Engineer: A phenylalanine stands out at this site on an archaeal RNA 2',3'-cyclic phosphodiesterase, offering an aromatic face among many charged and polar neighbours.

The target sequence is: MRAFIALCIPEQIRKSLYAELSGLAIRCGAKPIPEQNLHITLEFLGDISEDTANTVSSLMKSFEASSFEAKLGPVSTFGNKSSVAFVGLEKGAEDAASIQERLHSGLLNVTELLDIDKRVFVPHVSIARGQSKSLNKMAELSSKCWKGSELFIVNRMEFKKSILGKSSAAYETIFEKELL

The starting minibinder, 93 residues long, is: NEEEEGLTGRERFELEAFRQVEEMVRQGKSAEEILAFLDALSMGEYPLPMAMYDAVAENKETGDPEKLRAKLREAYEATREEWRRAREERAAQ

How do the two meet?

Analyst: The structures here are models, so every effect on binding is computed rather than measured. That phenylalanine is the target's Phe44, and the binder rests two rings on it: Phe13 from helix 1 and Tyr46 from the loop between helices 2 and 3. The binder's Arg12 and Asp39 form salt bridges with the target's Asp115 and Arg129, respectively. In helix 3, Met50 lies against the target's Lys81, Ser82, Ser83 and Ser132.

Engineer: What happens with alanine in place of the binder's Leu48?

Analyst: It is predicted to impair binding. Leu48, in that connecting loop, only grazes the target's Lys81, yet the alanine design cannot be placed reliably on the target. So faint a contact does not explain the loss, though leucine may help shape the loop. The starting design remains the current lead.

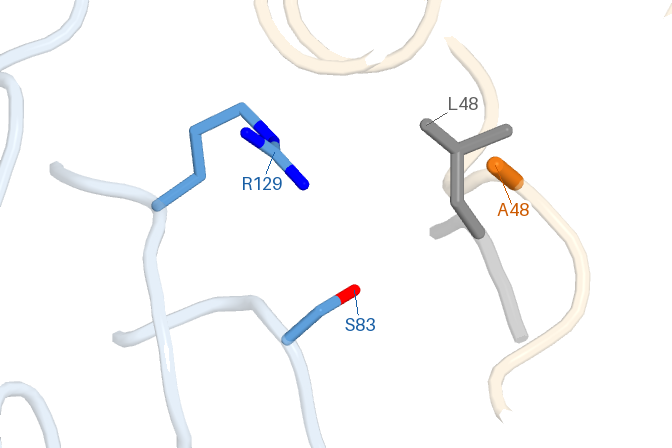
Alanine in place of Leu48 near target Ser83 and Arg129, with the old side chain gray, the new one orange and target residues blue. Dashes in these pictures mark polar contacts in a single prediction; a bond that most other predictions lack is treated as absent in the text.

Engineer: And isoleucine in place of Leu7, together with alanine in place of Met43?

Analyst: The pair is favored by the calculation and becomes the current lead. Both positions are in loops, and either side chain at 7 just brushes the target's Asp115. Met43 hardly reaches the target's Tyr171, whereas Ala43 hydrogen-bonds to it through the backbone and sits against target Ala169. The binder shifts, adding a bond from its Ser42 backbone to target Arg129 and bringing its Glu45 onto target Phe44 and its Met50 onto target Asn80. A smaller residue at 43 may let the loop settle closer, but this design cannot divide the credit.

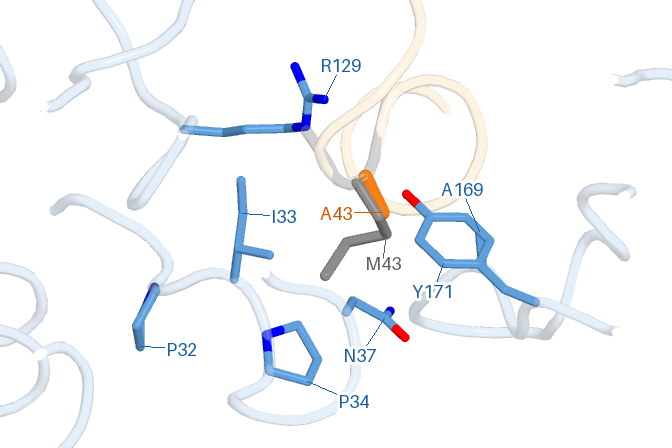
Alanine in place of Met43, with target residues including Arg129, Ala169 and Tyr171.

Engineer: How about serine in place of Phe13 and glutamate in place of Asp54?

Analyst: That design is predicted to bind worse, so neither substitution is kept. In the current lead, Phe13 lies against the target's Arg2 and Phe44. Asp54, in helix 3, touches target Gln131 and hydrogen-bonds to both the backbone and side chain of target Ser132. No dependable arrangement emerges for the new design. Serine gives up a broad ring and glutamate moves the acidic group farther out, so either could be responsible.

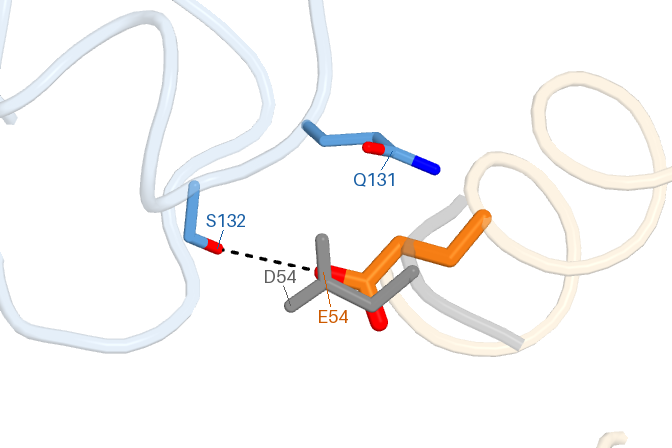
Glutamate in place of Asp54, with target Gln131 and Ser132.

Engineer: What does leucine in place of Tyr46 do?

Analyst: The modelled interface deteriorates sharply, and tyrosine stays. This loop residue rests on the target's Phe44, and with leucine the binder's placement becomes uncertain. Being hydrophobic is apparently not enough here. A flat ring probably matches the phenylalanine better than a branched side chain does.

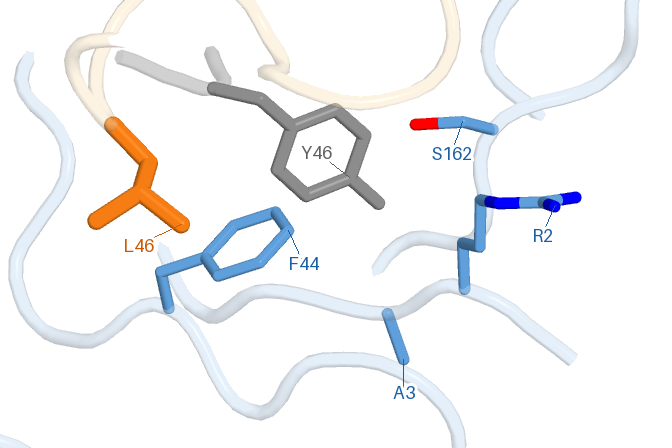
Leucine in place of Tyr46, with target Arg2, Ala3, Phe44 and Ser162.

Engineer: What about valine in place of Arg10?

Analyst: It is predicted to improve binding, and it joins the current lead. Arg10, in helix 1, leans on the target's Asp117, while valine holds no consistent contact. The binder's Phe13 gains contact with target Gly46, although its Gly9 loses a backbone hydrogen bond with target Asp115. Those exchanges do not clearly explain the gain. Perhaps a long, positive side chain is awkward so near the target's Arg119.

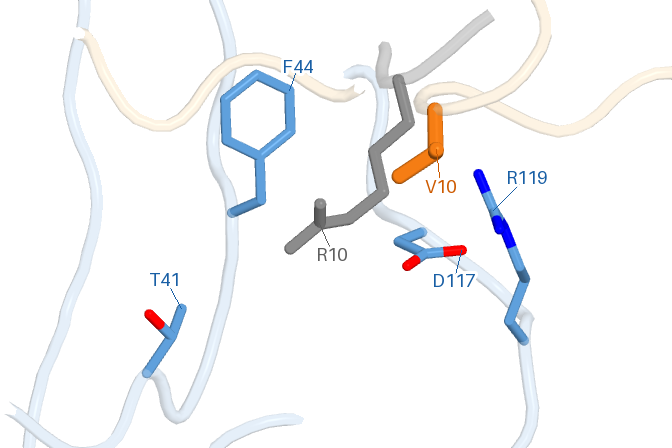
Valine in place of Arg10, with target Thr41, Phe44, Asp117 and Arg119.

Engineer: And leucine in place of Ile7, restoring the starting residue?

Analyst: The reversal is disfavored by the calculation, so Ile7 is retained. Neither side chain keeps a steady hold on the target from this loop, which leaves the difference unexplained by contacts. Isoleucine branches closer to the backbone and might restrain the loop usefully.

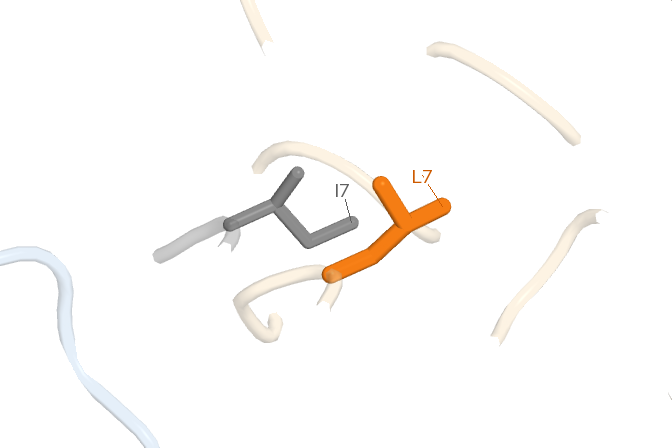
Leucine in place of Ile7, with no target residue near enough to be drawn.

Engineer: What comes of histidine in place of Tyr46 with arginine in place of Gln93?

Analyst: This design is predicted to bind far better, and both substitutions carry forward. In the preceding lead, Tyr46 has come to lie against the target's Arg2 and hydrogen-bond with it. His46 rests on target Phe44 instead. Position 93, at the binder's tail, has no lasting contact either way.

Elsewhere, the binder's Val10 reaches Phe44, and its Ala40 forms backbone-to-backbone hydrogen bonds with target Gly165 and Ala169. In exchange, its Phe13 leaves target Gly46 and its Glu45 loses side-chain bonds to target His39 and Thr41. A smaller ring may let the loop seat more comfortably, but histidine is never tested alone, so Arg93 could contribute.

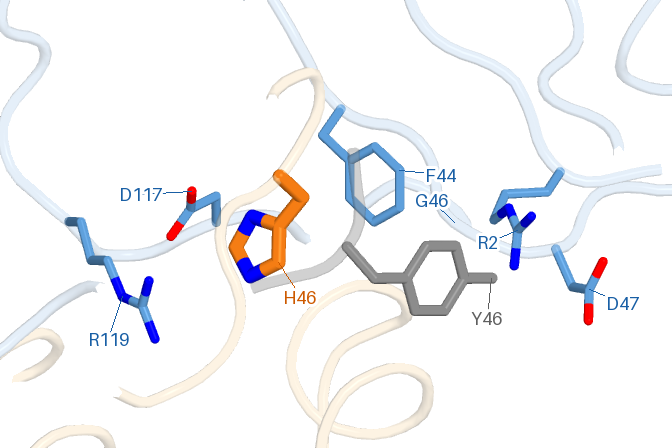
Histidine in place of Tyr46, with target residues including Arg2, Phe44 and Gly46.

Engineer: How does glutamine in place of Asp39 fare?

Analyst: It is strongly disfavored by the calculation, and the current lead stands. Both side chains touch the target's Lys31 from helix 2, but glutamine lacks the negative charge that complements lysine. Next door, the binder's Ala40 loses its bonds to target Gly165 and Ala169, and its Leu41 comes off target Leu164. The short acid plausibly anchors this end of the helix in positive surroundings.

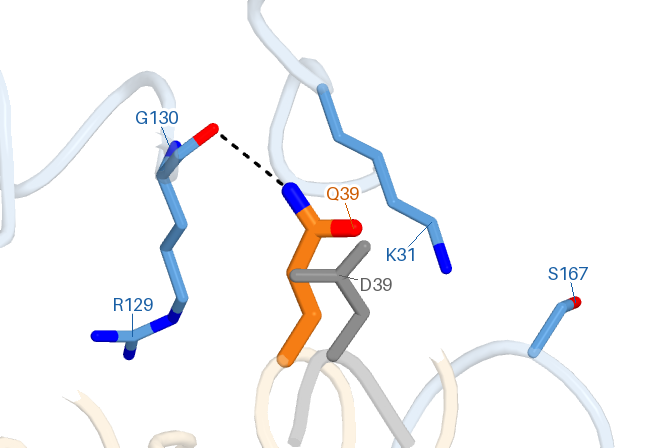
Glutamine in place of Asp39, with target Lys31, Arg129, Gly130 and Ser167.

Engineer: What about arginine in place of Glu45, combined with glutamate in place of Asp54?

Analyst: Together they are predicted to impair binding severely, and both are dropped. Glu45, in the connecting loop, fits against the target's Phe4, Phe44, Ser162 and Tyr171. It hydrogen-bonds to the last two, and its backbone bonds to target Thr41. Asp54 still holds target Gln131 and Ser132. After the substitutions there is no trustworthy model of the complex. Arginine is longer, oppositely charged and unsuited to accepting hydrogen bonds, which makes it a reasonable suspect. However, Glu54 appears in an earlier disfavored pair too, and neither change is isolated.

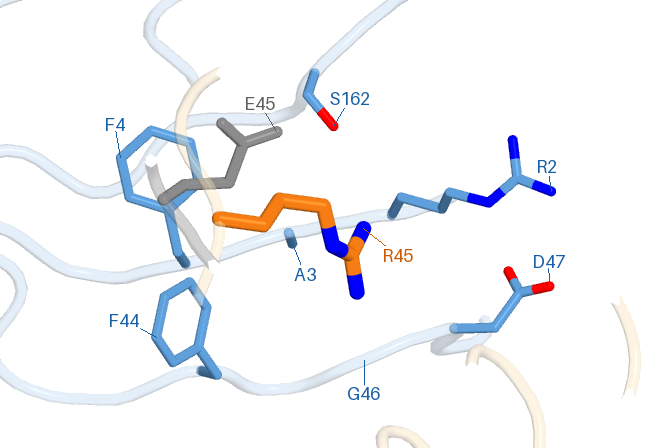
Arginine in place of Glu45, with target residues including Arg2, Phe4, Phe44 and Ser162.

Engineer: And isoleucine in place of Glu11?

Analyst: The design is predicted to bind much worse, so glutamate stays. Neither residue engages the target steadily from this spot in helix 1. Even so, the binder's Ala40 loses its backbone bonds and its Leu41 leaves target Leu164, while its Glu82 gains a salt bridge with target Arg119. The effect seems indirect, and local contacts do not reveal its cause.

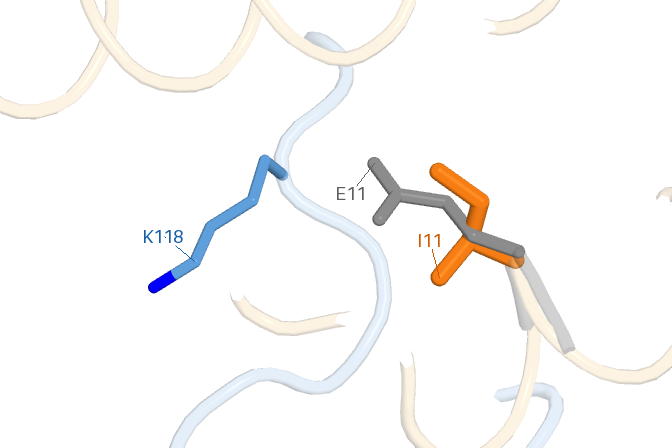
Isoleucine in place of Glu11, with target Lys118.

Engineer: What does glutamine in place of Glu14 do?

Analyst: The modelled interface deteriorates greatly, leaving the current lead as it is. Glu14, also in helix 1, forms a salt bridge with the target's Arg119, and the glutamine design finds no convincing position on the target. Because glutamine is nearly the same size but neutral, the missing charge is the likely reason.

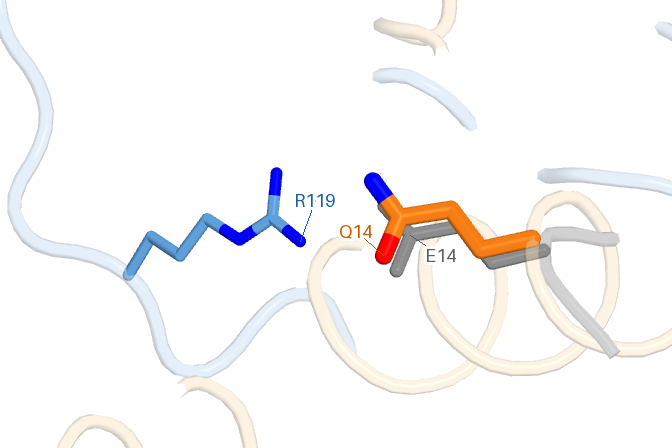
Glutamine in place of Glu14, laid onto the earlier design's pose, with target Arg119.

Engineer: How about serine in place of Ala40?

Analyst: Predicted binding is essentially unchanged, and the current lead keeps alanine. From helix 2, serine preserves the backbone hydrogen bond with the target's Gly165 but not the one with Ala169. These bonds use main-chain atoms, which may be why another small residue is tolerated.

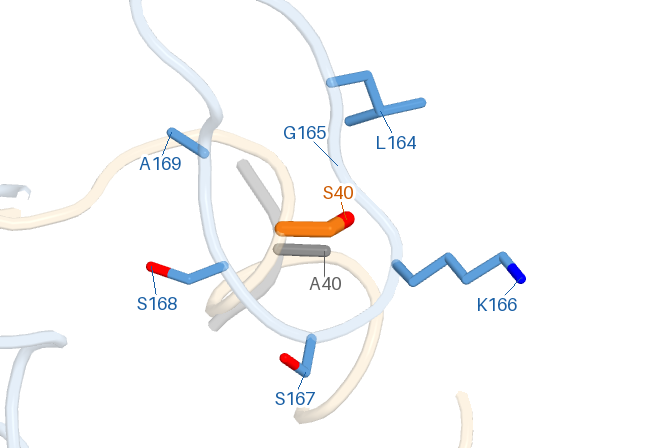
Serine in place of Ala40, with the target loop from Leu164 to Ala169.

Engineer: What follows from aspartate in place of Met50 and glutamine in place of Arg93?

Analyst: The combination is heavily disfavored by the calculation and is not carried forward. Met50 nestles among the target's Asn80 to Ser83, Gln131 and Ser132, with a backbone hydrogen bond to target Lys81. Aspartate merely touches Lys81, and position 93 again makes no stable contact. The binder moves: its Phe13 reaches target Gly46, but its Asp39 leaves target Lys31 and its Ala40 loses its backbone bonds. A short, charged side chain probably cannot fill the space that flexible methionine does, although the tail substitution cannot be excluded.

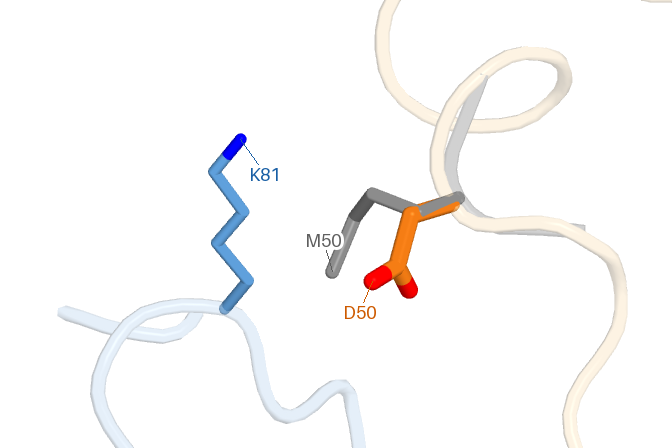
Aspartate in place of Met50, with the old binder laid onto the new pose beside target Lys81.

Engineer: And phenylalanine in place of Leu48?

Analyst: It is predicted to impair binding greatly, so leucine remains. In the current lead, the Leu48 backbone hydrogen-bonds with the target's Ser83. Phenylalanine presses against that serine without the bonds, and the binder is displaced. Its Phe13 and Glu45 pick up target Gly46 and His39, respectively, but its Ala40 bonds and Leu41 packing disappear. With alanine also disfavored earlier, an intermediate size may be what positions this backbone.

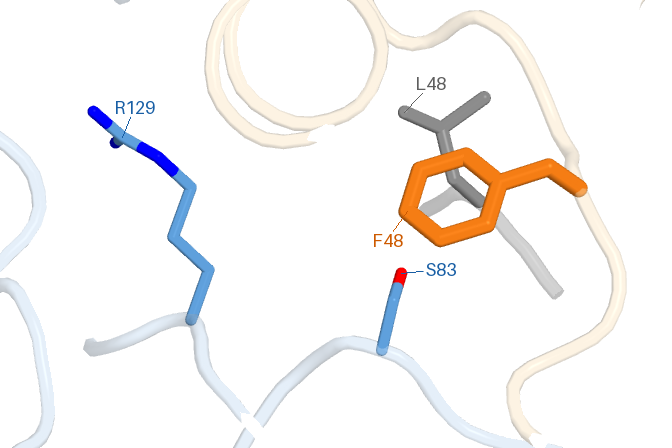
Phenylalanine in place of Leu48, with target Ser83 and Arg129.

Engineer: What about serine in place of Val10?

Analyst: The modelled interface improves, and this becomes the current lead. Valine sits against the target's Phe44 and Asp117, whereas serine only skims those and Arg119, so added packing is not the explanation. Across arginine, valine and serine, the trend suggests that this helix 1 position suits a small, uncharged side chain.

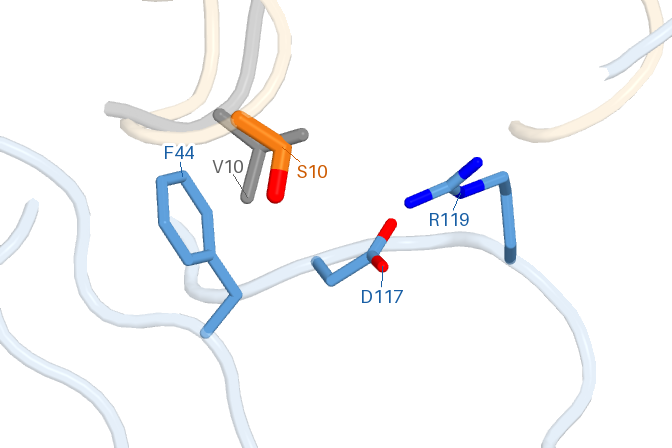
Serine in place of Val10, with target Phe44, Asp117 and Arg119.

Engineer: Which design is best overall?

Analyst: That one, which is predicted to bind far better than the start. It carries Ile7, Ser10, Ala43, His46 and Arg93, and its interface is modelled with confidence.

Its sequence is: NEEEEGITGSERFELEAFRQVEEMVRQGKSAEEILAFLDALSAGEHPLPMAMYDAVAENKETGDPEKLRAKLREAYEATREEWRRAREERAAR

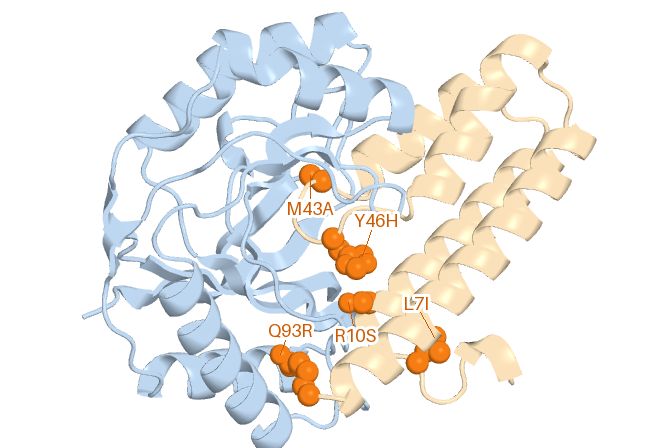
The whole final complex, with the target pale blue, the binder pale orange and side chains that differ from the start as orange spheres.

Engineer: So what does this target want from a binder?

Analyst: The predictions favor surrounding the target's Phe44 with rings at binder positions 13 and 46 and a glutamate at 45, which in the final model also pairs with target Arg2 and bonds to target Ser162 and Tyr171. They favor acids at 14 and 39, near the target's Arg119 and Lys31. In helix 3, they point to methionine at 50 against the target's Asn80 to Ser83 loop and aspartate at 54 beside target Ser132. Small residues suit binder positions 10, 40 and 43, and leucine suits 48. The evidence for 13, 43, 45, 50 and 54, and for histidine specifically at 46, comes from paired substitutions and is less certain.

The calculations argue against neutralizing Glu14 or Asp39, trading the ring at 46 for leucine, or making 48 much smaller or bulkier. They also favor keeping the binder's Ile7 and Glu11, so a position without a steady target contact should not be assumed free to change.